# Fitting a nanobody to a bacterial nucleotidyl transferase domain

How does one binder satisfy both acidic side chains, which need charged or polar partners, and greasy patches, which need close-fitting hydrocarbon? That is the problem at this site on a bacterial polymerase nucleotidyl transferase domain-containing protein. All structures and binding effects here are predictions, plausible but unmeasured.

Target: MAPSVKNKESILNALAEKKQELRRYGVKEIGLFGSYARGDSHRDSDVDLLVDIEKEHKTLRNFLALNYYLEDLLGTKVDLITKQSLSPYIGPHILDTVAYASLGN

Starting nanobody: QVQLVESGGGLVQAGGSLRLSCGASGTIDSILSAGWYRQASGKQRELVASIQDPDFTLYADSVKGRFTISRDNAKNTVYLQMNSLKPEDTAVYYCKASILSGGRKYRYWGQGTQVTVSS

Co-folded model of the target and the binder:
Amino acid sequence: MAPSVKNKESILNALAEKKQELRRYGVKEIGLFGSYARGDSHRDSDVDLLVDIEKEHKTLRNFLALNYYLEDLLGTKVDLITKQSLSPYIGPHILDTVAYASLGN
Amino acid sequence: QVQLVESGGGLVQAGGSLRLSCGASGTIDSILSAGWYRQASGKQRELVASIQDPDFTLYADSVKGRFTISRDNAKNTVYLQMNSLKPEDTAVYYCKASILSGGRKYRYWGQGTQVTVSS
Repeated sequence: MAPSVKNKESILNALAEKKQELRRYGVKEIGLFGSYARGDSHRDSDVDLLVDIEKEHKTLRNFLALNYYLEDLLGTKVDLITKQSLSPYIGPHILDTVAYASLGN
Repeated sequence: QVQLVESGGGLVQAGGSLRLSCGASGTIDSILSAGWYRQASGKQRELVASIQDPDFTLYADSVKGRFTISRDNAKNTVYLQMNSLKPEDTAVYYCKASILSGGRKYRYWGQGTQVTVSS
């Protein structure tokens, strides 16, 4: 298996396929940024995911469980970043480049 | 390149306090998230505290109420205030951060600082 099998579209499709599971973790919105979104990832690259989680689900147990679930789903390390962690200066730049998974609205 | 350097570790008596600092240096656009992990001898590394944004901090149950994570964006520094220390808090403490550098996101680990709590 080639190291670059994972790509932007396969990641987004995997996330969309699991929309019911993601909603159980309180995920309102999830998107891909970073090297996988740009298409210049390496086999050791983290998958960088930007997430919006419902306030009631913002607990350590849930956040870690979601992170582990995503790593198992995608078969690689996941760096899970909340939208609220983005600074006013840098946030707009990241948000303009995020590729969101379709969660079936 | 970015480097994370921990400081503030040392030997302290039970019930005492220490403040750990994690300074990030190099080409830093932004710190997206940061956390403190610890590894006691013979144990797996565990998350102790994490900060995503000022209103979203996470703590392991074992340190909740005793430890406080914070950050100073102007200094690119993350802190862990450790109060009411117990012998079971003895470990090497590692800083980890997700950082934008040159428009790209990387994760970095510090080298660790030893905290020893004696009875």

Numbering runs sequentially along each chain, without an antibody scheme. Each mutant is made from and compared with the working design, the best so far.

## L to P at position 100

Is this CDR3 substitution predicted to loosen the binder's hold? Yes, greatly. The original leucine rests against target I90 and I94, whereas the mutant cannot be placed reliably. Proline is shorter and constrains the backbone, which may distort the loop.

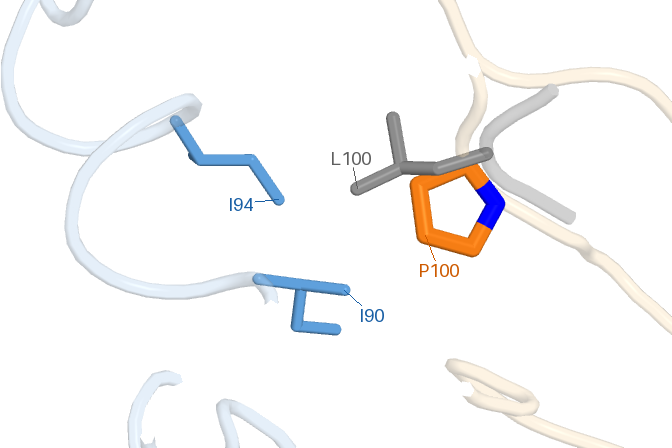
L to P at position 100 beside target I90 and I94, with the old side chain gray, the new one orange and target residues blue. Only one of the repeated predictions is pictured each time, with dashes for its possible hydrogen bonds; a bond that most other predictions lack is treated as absent in the text.

## L to D at position 32, L to Y at position 100

Does this pair improve affinity? No, predicted affinity drops sharply. Binder L32, in CDR1, lies against target I81 and forms a backbone hydrogen bond to S85, while binder L100 meets target I90 and I94. The mutant's placement is uncertain. A charge or hydroxyl could be costly on these greasy surfaces, but neither substitution is isolated.

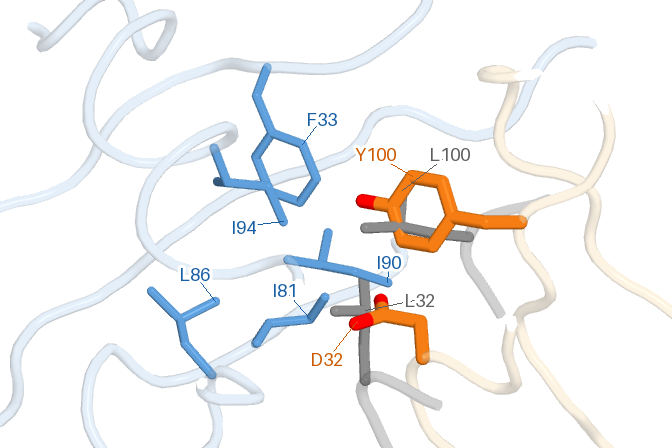
L to D at position 32 and L to Y at position 100, with target F33, I81, L86, I90 and I94.

## S to L at position 30, R to Q at position 107

Would these substitutions help or hurt? They are predicted to hurt. Binder S30, in CDR1, touches target I90, and binder R107, in CDR3, forms salt bridges with target D46 and D79. No dependable complex emerges for the mutant. Neutral glutamine cannot make salt bridges, though the bulkier leucine may also contribute.

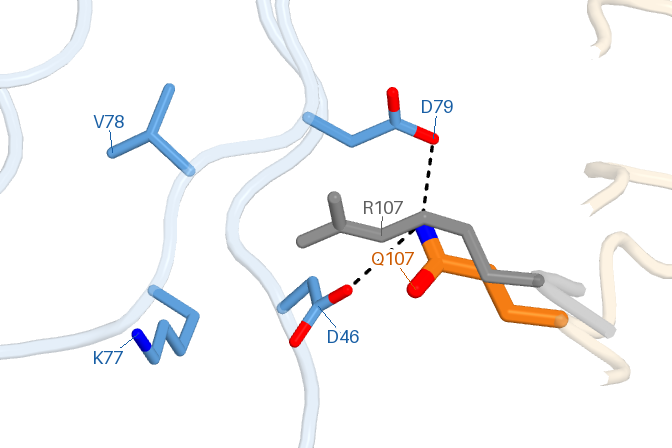
R to Q at position 107, with target D46, K77, V78 and D79.

## Q to Y at position 52, R to Q at position 107

Is this combination likely to harm binding? Yes, the predicted harm is severe. Binder Q52, in CDR2, sits against target T82, and the mutant's own contacts are uncertain. An aromatic ring may crowd that spot, but the charge at binder position 107 disappears too.

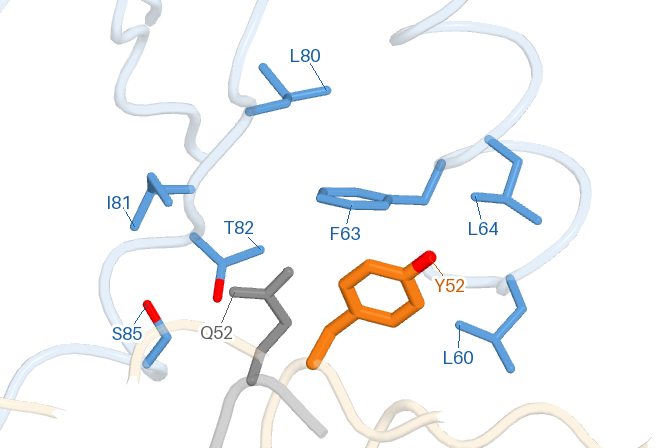
Q to Y at position 52, with target F63, L80, I81, T82 and S85.

## Y to W at position 59, R to H at position 107

Do these substitutions weaken the hold? Yes, the modelled hold is far weaker. Binder Y59, in CDR2, only grazes target L60, and the mutant finds no convincing position. Histidine, shorter than arginine and mostly uncharged, probably serves target D46 and D79 poorly, although tryptophan's role is unresolved.

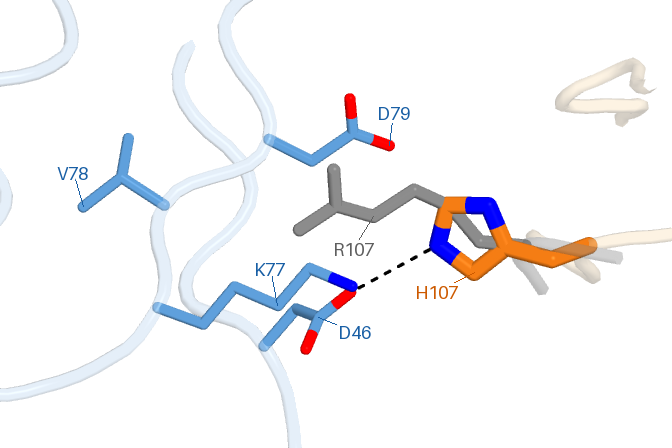
R to H at position 107, with target D46, K77, V78 and D79.

## L to V at position 32, D to E at position 53

Does affinity rise with this pair? No, it is predicted to fall steeply. Binder L32 covers target I81, and binder D53, in CDR2, nestles against target Q84 and S85. The mutant's docking is unreliable. Both substitutions keep their chemistry but alter their reach, suggesting that length matters at one or both positions.

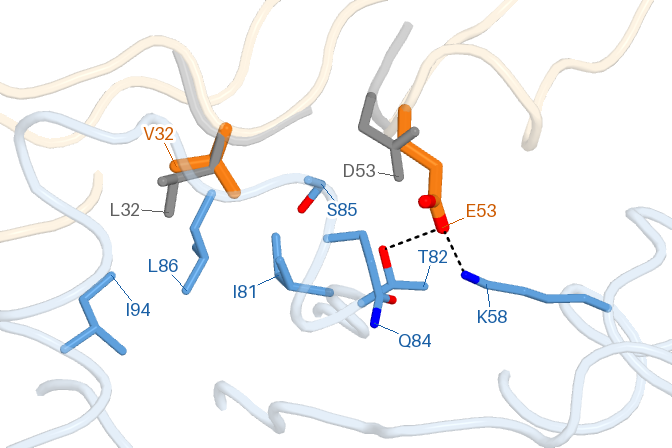
L to V at position 32 and D to E at position 53, with target I81, T82, Q84, S85 and L86.

## P to E at position 54, G to R at position 102

Would this pair help or hurt the interaction? It is predicted to help. Neither position, in CDR2 and CDR3 respectively, contacts the target consistently before or after, but binder D53 gains a hydrogen bond to target T82. The benefit may come indirectly through loop shape. Both substitutions enter the working design.

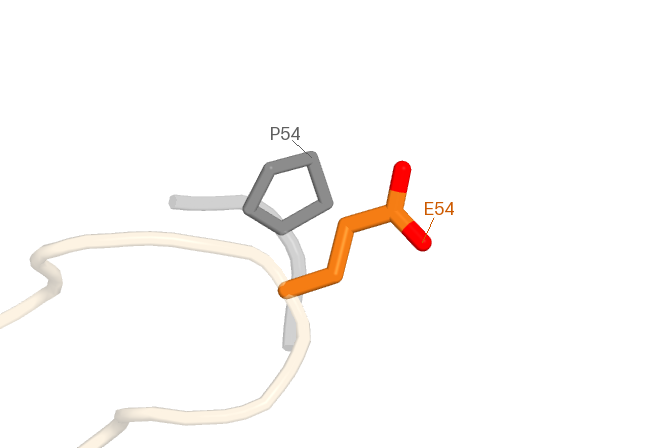
P to E at position 54, with no target residue near enough to show.

## T to I at position 57, G to R at position 103

Are these substitutions likely to be harmful? No, they are predicted to be strongly beneficial. Position 57, in CDR2, has no lasting target contact either way. In CDR3, binder G103 merely brushes target R38, whereas arginine lies against target H93. Its long side chain may add useful contact, but the credit cannot be divided. Both are carried forward.

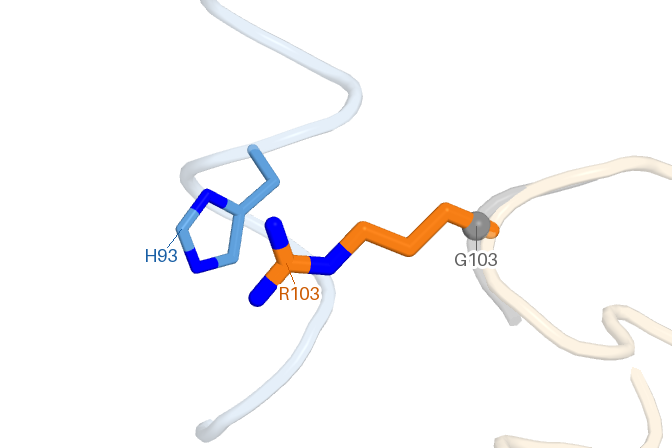
G to R at position 103, with target H93.

## L to N at position 32, K to R at position 105

Is the hold reduced by this pair? Yes, drastically, in the prediction. Binder K105, in CDR3, forms salt bridges with target D46, D48 and D79, and the mutant has no trustworthy placement. Arginine keeps the charge, but its broad tip may fit this cluster badly. Equally, polar asparagine may be a poor replacement for leucine against target I81.

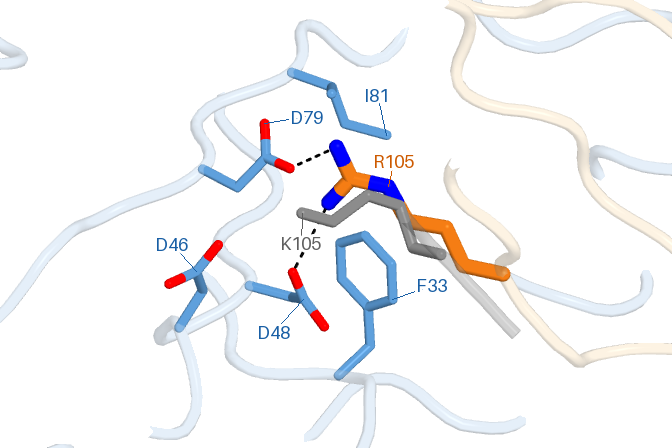
K to R at position 105, with target F33, D46, D48, D79 and I81.

## R to Y at position 107

Does tyrosine improve affinity? No, computed affinity is far lower, and the binding arrangement becomes uncertain. This lone substitution removes the cation that pairs with target D46 and D79. Together with the glutamine and histidine mutants, it suggests that the position needs positive charge.

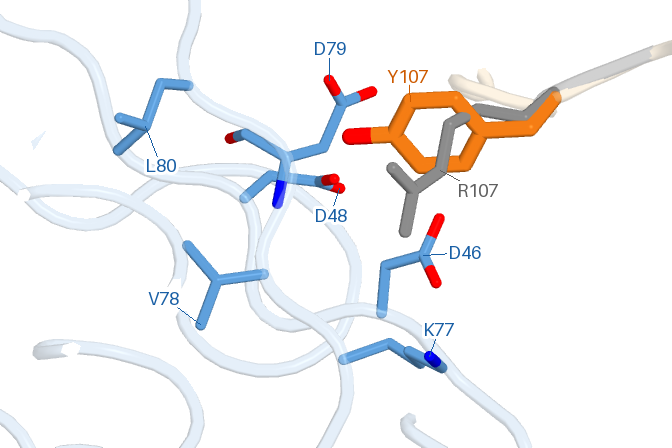
R to Y at position 107, laid onto the earlier design's pose, with target D46, D48 and D79.

## S to N at position 33

Would this CDR1 substitution help or hurt? Neither, really, by prediction. Serine just skims target I81, while asparagine hydrogen-bonds to target D79 and the L80 backbone. Elsewhere, binder K105 and R107 gain contacts, but binder Q52 leaves target T82 and binder D61 loses its salt bridge to target R61. Gains and losses may cancel, and the working design keeps serine.

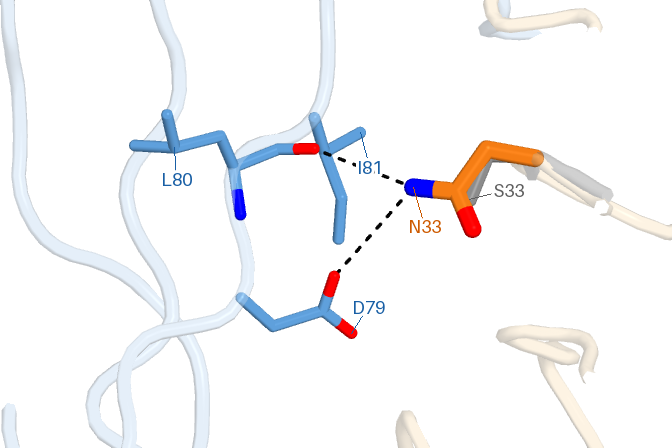
S to N at position 33, with target D79, L80 and I81.

## D to W at position 55

Is this CDR2 substitution likely to damage binding? Yes, heavy damage is predicted. Aspartate lightly touches target K58, while tryptophan finds no stable partner. The bonds from binder D53 to target T82 and from binder D61 to target R61 also vanish. The small acid may support the loop's shape or complement the nearby lysine.

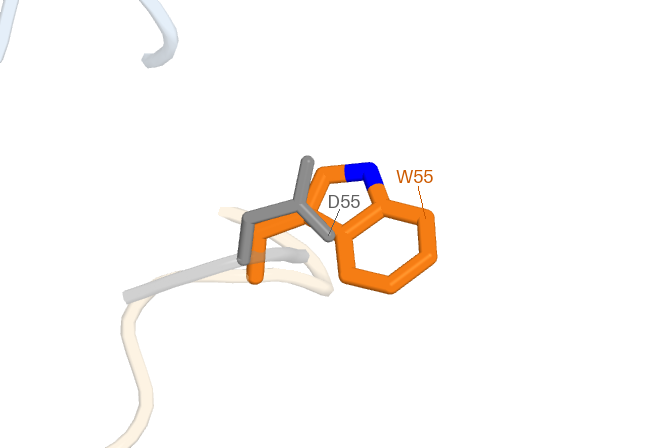
D to W at position 55, with no target residue within drawing range.

## L to F at position 32

Does phenylalanine lessen the hold? Yes, the predicted hold is much weaker. The ring keeps leucine's contacts with target I81 and S85 and adds F33, L86 and I94. However, binder L100 loses target I94, and binder R107 loses its salt bridge to target D79. The extra bulk seems to displace other contacts.

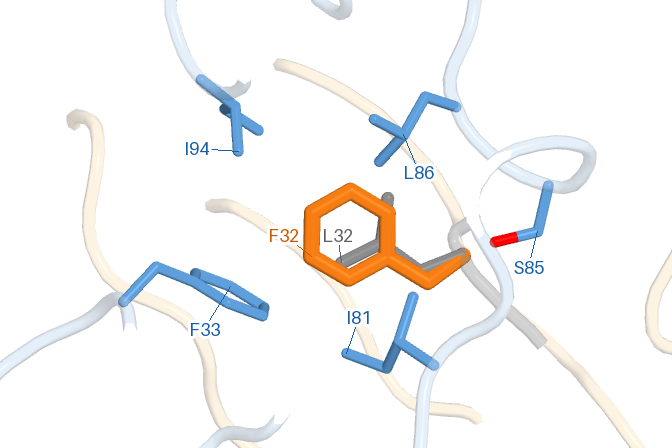
L to F at position 32, with target F33, I81, S85, L86 and I94.

## L to F at position 100

Does affinity improve with phenylalanine here? No, predicted affinity is about steady. Like leucine, it meets target I90 and I94, so this patch appears to accept either hydrophobe. Binder Q52 gains hydrogen bonds to the target backbone, while binder R104, K105 and R107 lose some contacts. The working design retains leucine.

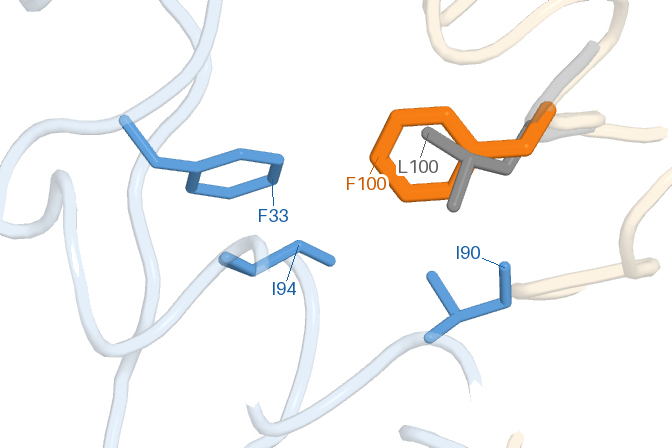
L to F at position 100, with target F33, I90 and I94.

## D to E at position 29

Would this CDR1 substitution help or hurt? The prediction is that it helps. Aspartate lies against target I90, whereas glutamate only grazes target Y89. Binder S30 and L32 now rest against that tyrosine, with S30 also hydrogen-bonding to it, although binder L100 loses target I94. The gain plausibly comes from these neighbors, and glutamate joins the working design.

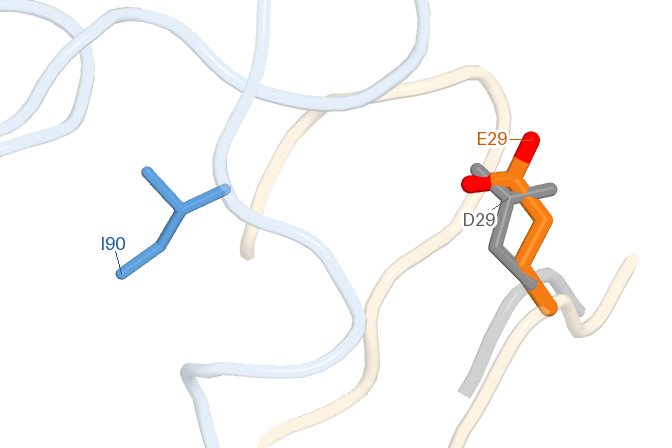
D to E at position 29, with target I90.

## S to G at position 30, L to F at position 100

Is this pair likely to be harmful? Yes, very harmful, as modelled. Glycine gives up serine's bond and contact with target Y89 and scarcely reaches I90. Position 100 shifts from target Y89 and L95 to I90, H93 and I94. Binder L32 also leaves target Y89, and binder Q52 loses contacts. Phenylalanine's earlier neutrality points toward glycine as the cause, but its surroundings have since changed.

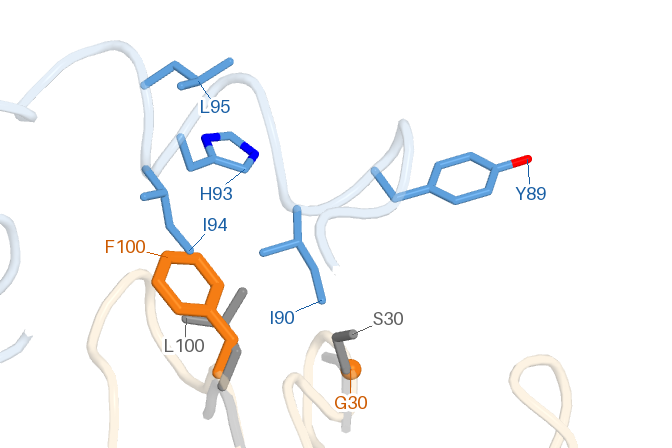
S to G at position 30 and L to F at position 100, with target Y89, I90, H93, I94 and L95.

## What the target asks of a binder

The best design is predicted to bind far better than the start. It carries D to E at position 29, P to E at 54, T to I at 57, and G to R at both 102 and 103.

Final nanobody: QVQLVESGGGLVQAGGSLRLSCGASGTIESILSAGWYRQASGKQRELVASIQDEDFILYADSVKGRFTISRDNAKNTVYLQMNSLKPEDTAVYYCKASILSRRRKYRYWGQGTQVTVSS

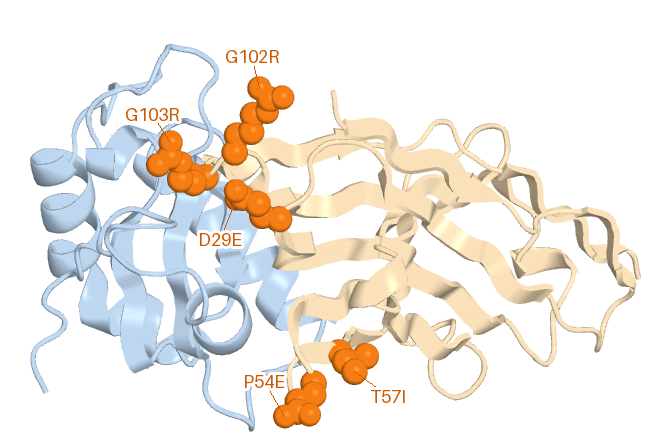
The final complex, with the target pale blue, the binder pale orange and side chains that differ from the start as orange spheres.

The predictions favor positive side chains facing the target's aspartates: binder K105 at D46, D48 and D79, R107 at D46 and D79, and R104 at D40. They favor leucine at binder position 32, against target I81, L86 and Y89, and a hydrophobe at 100, where leucine meets target Y89 and L95. Binder L47, F56 and L58, never varied here, cover the greasy patch around target L60, F63 and L64.

Polar side chains complete the modelled interface, with binder S30 bonding to target Y89, and binder Q52 and D53 to target T82. The favored substitutions lie at the margins, leaving these central residues in place.

The predictions argue against removing the charge at binder position 107, placing proline at 100, or adding aromatic bulk at 32 or 55. Extra contacts at one residue do not ensure a better design when others are lost.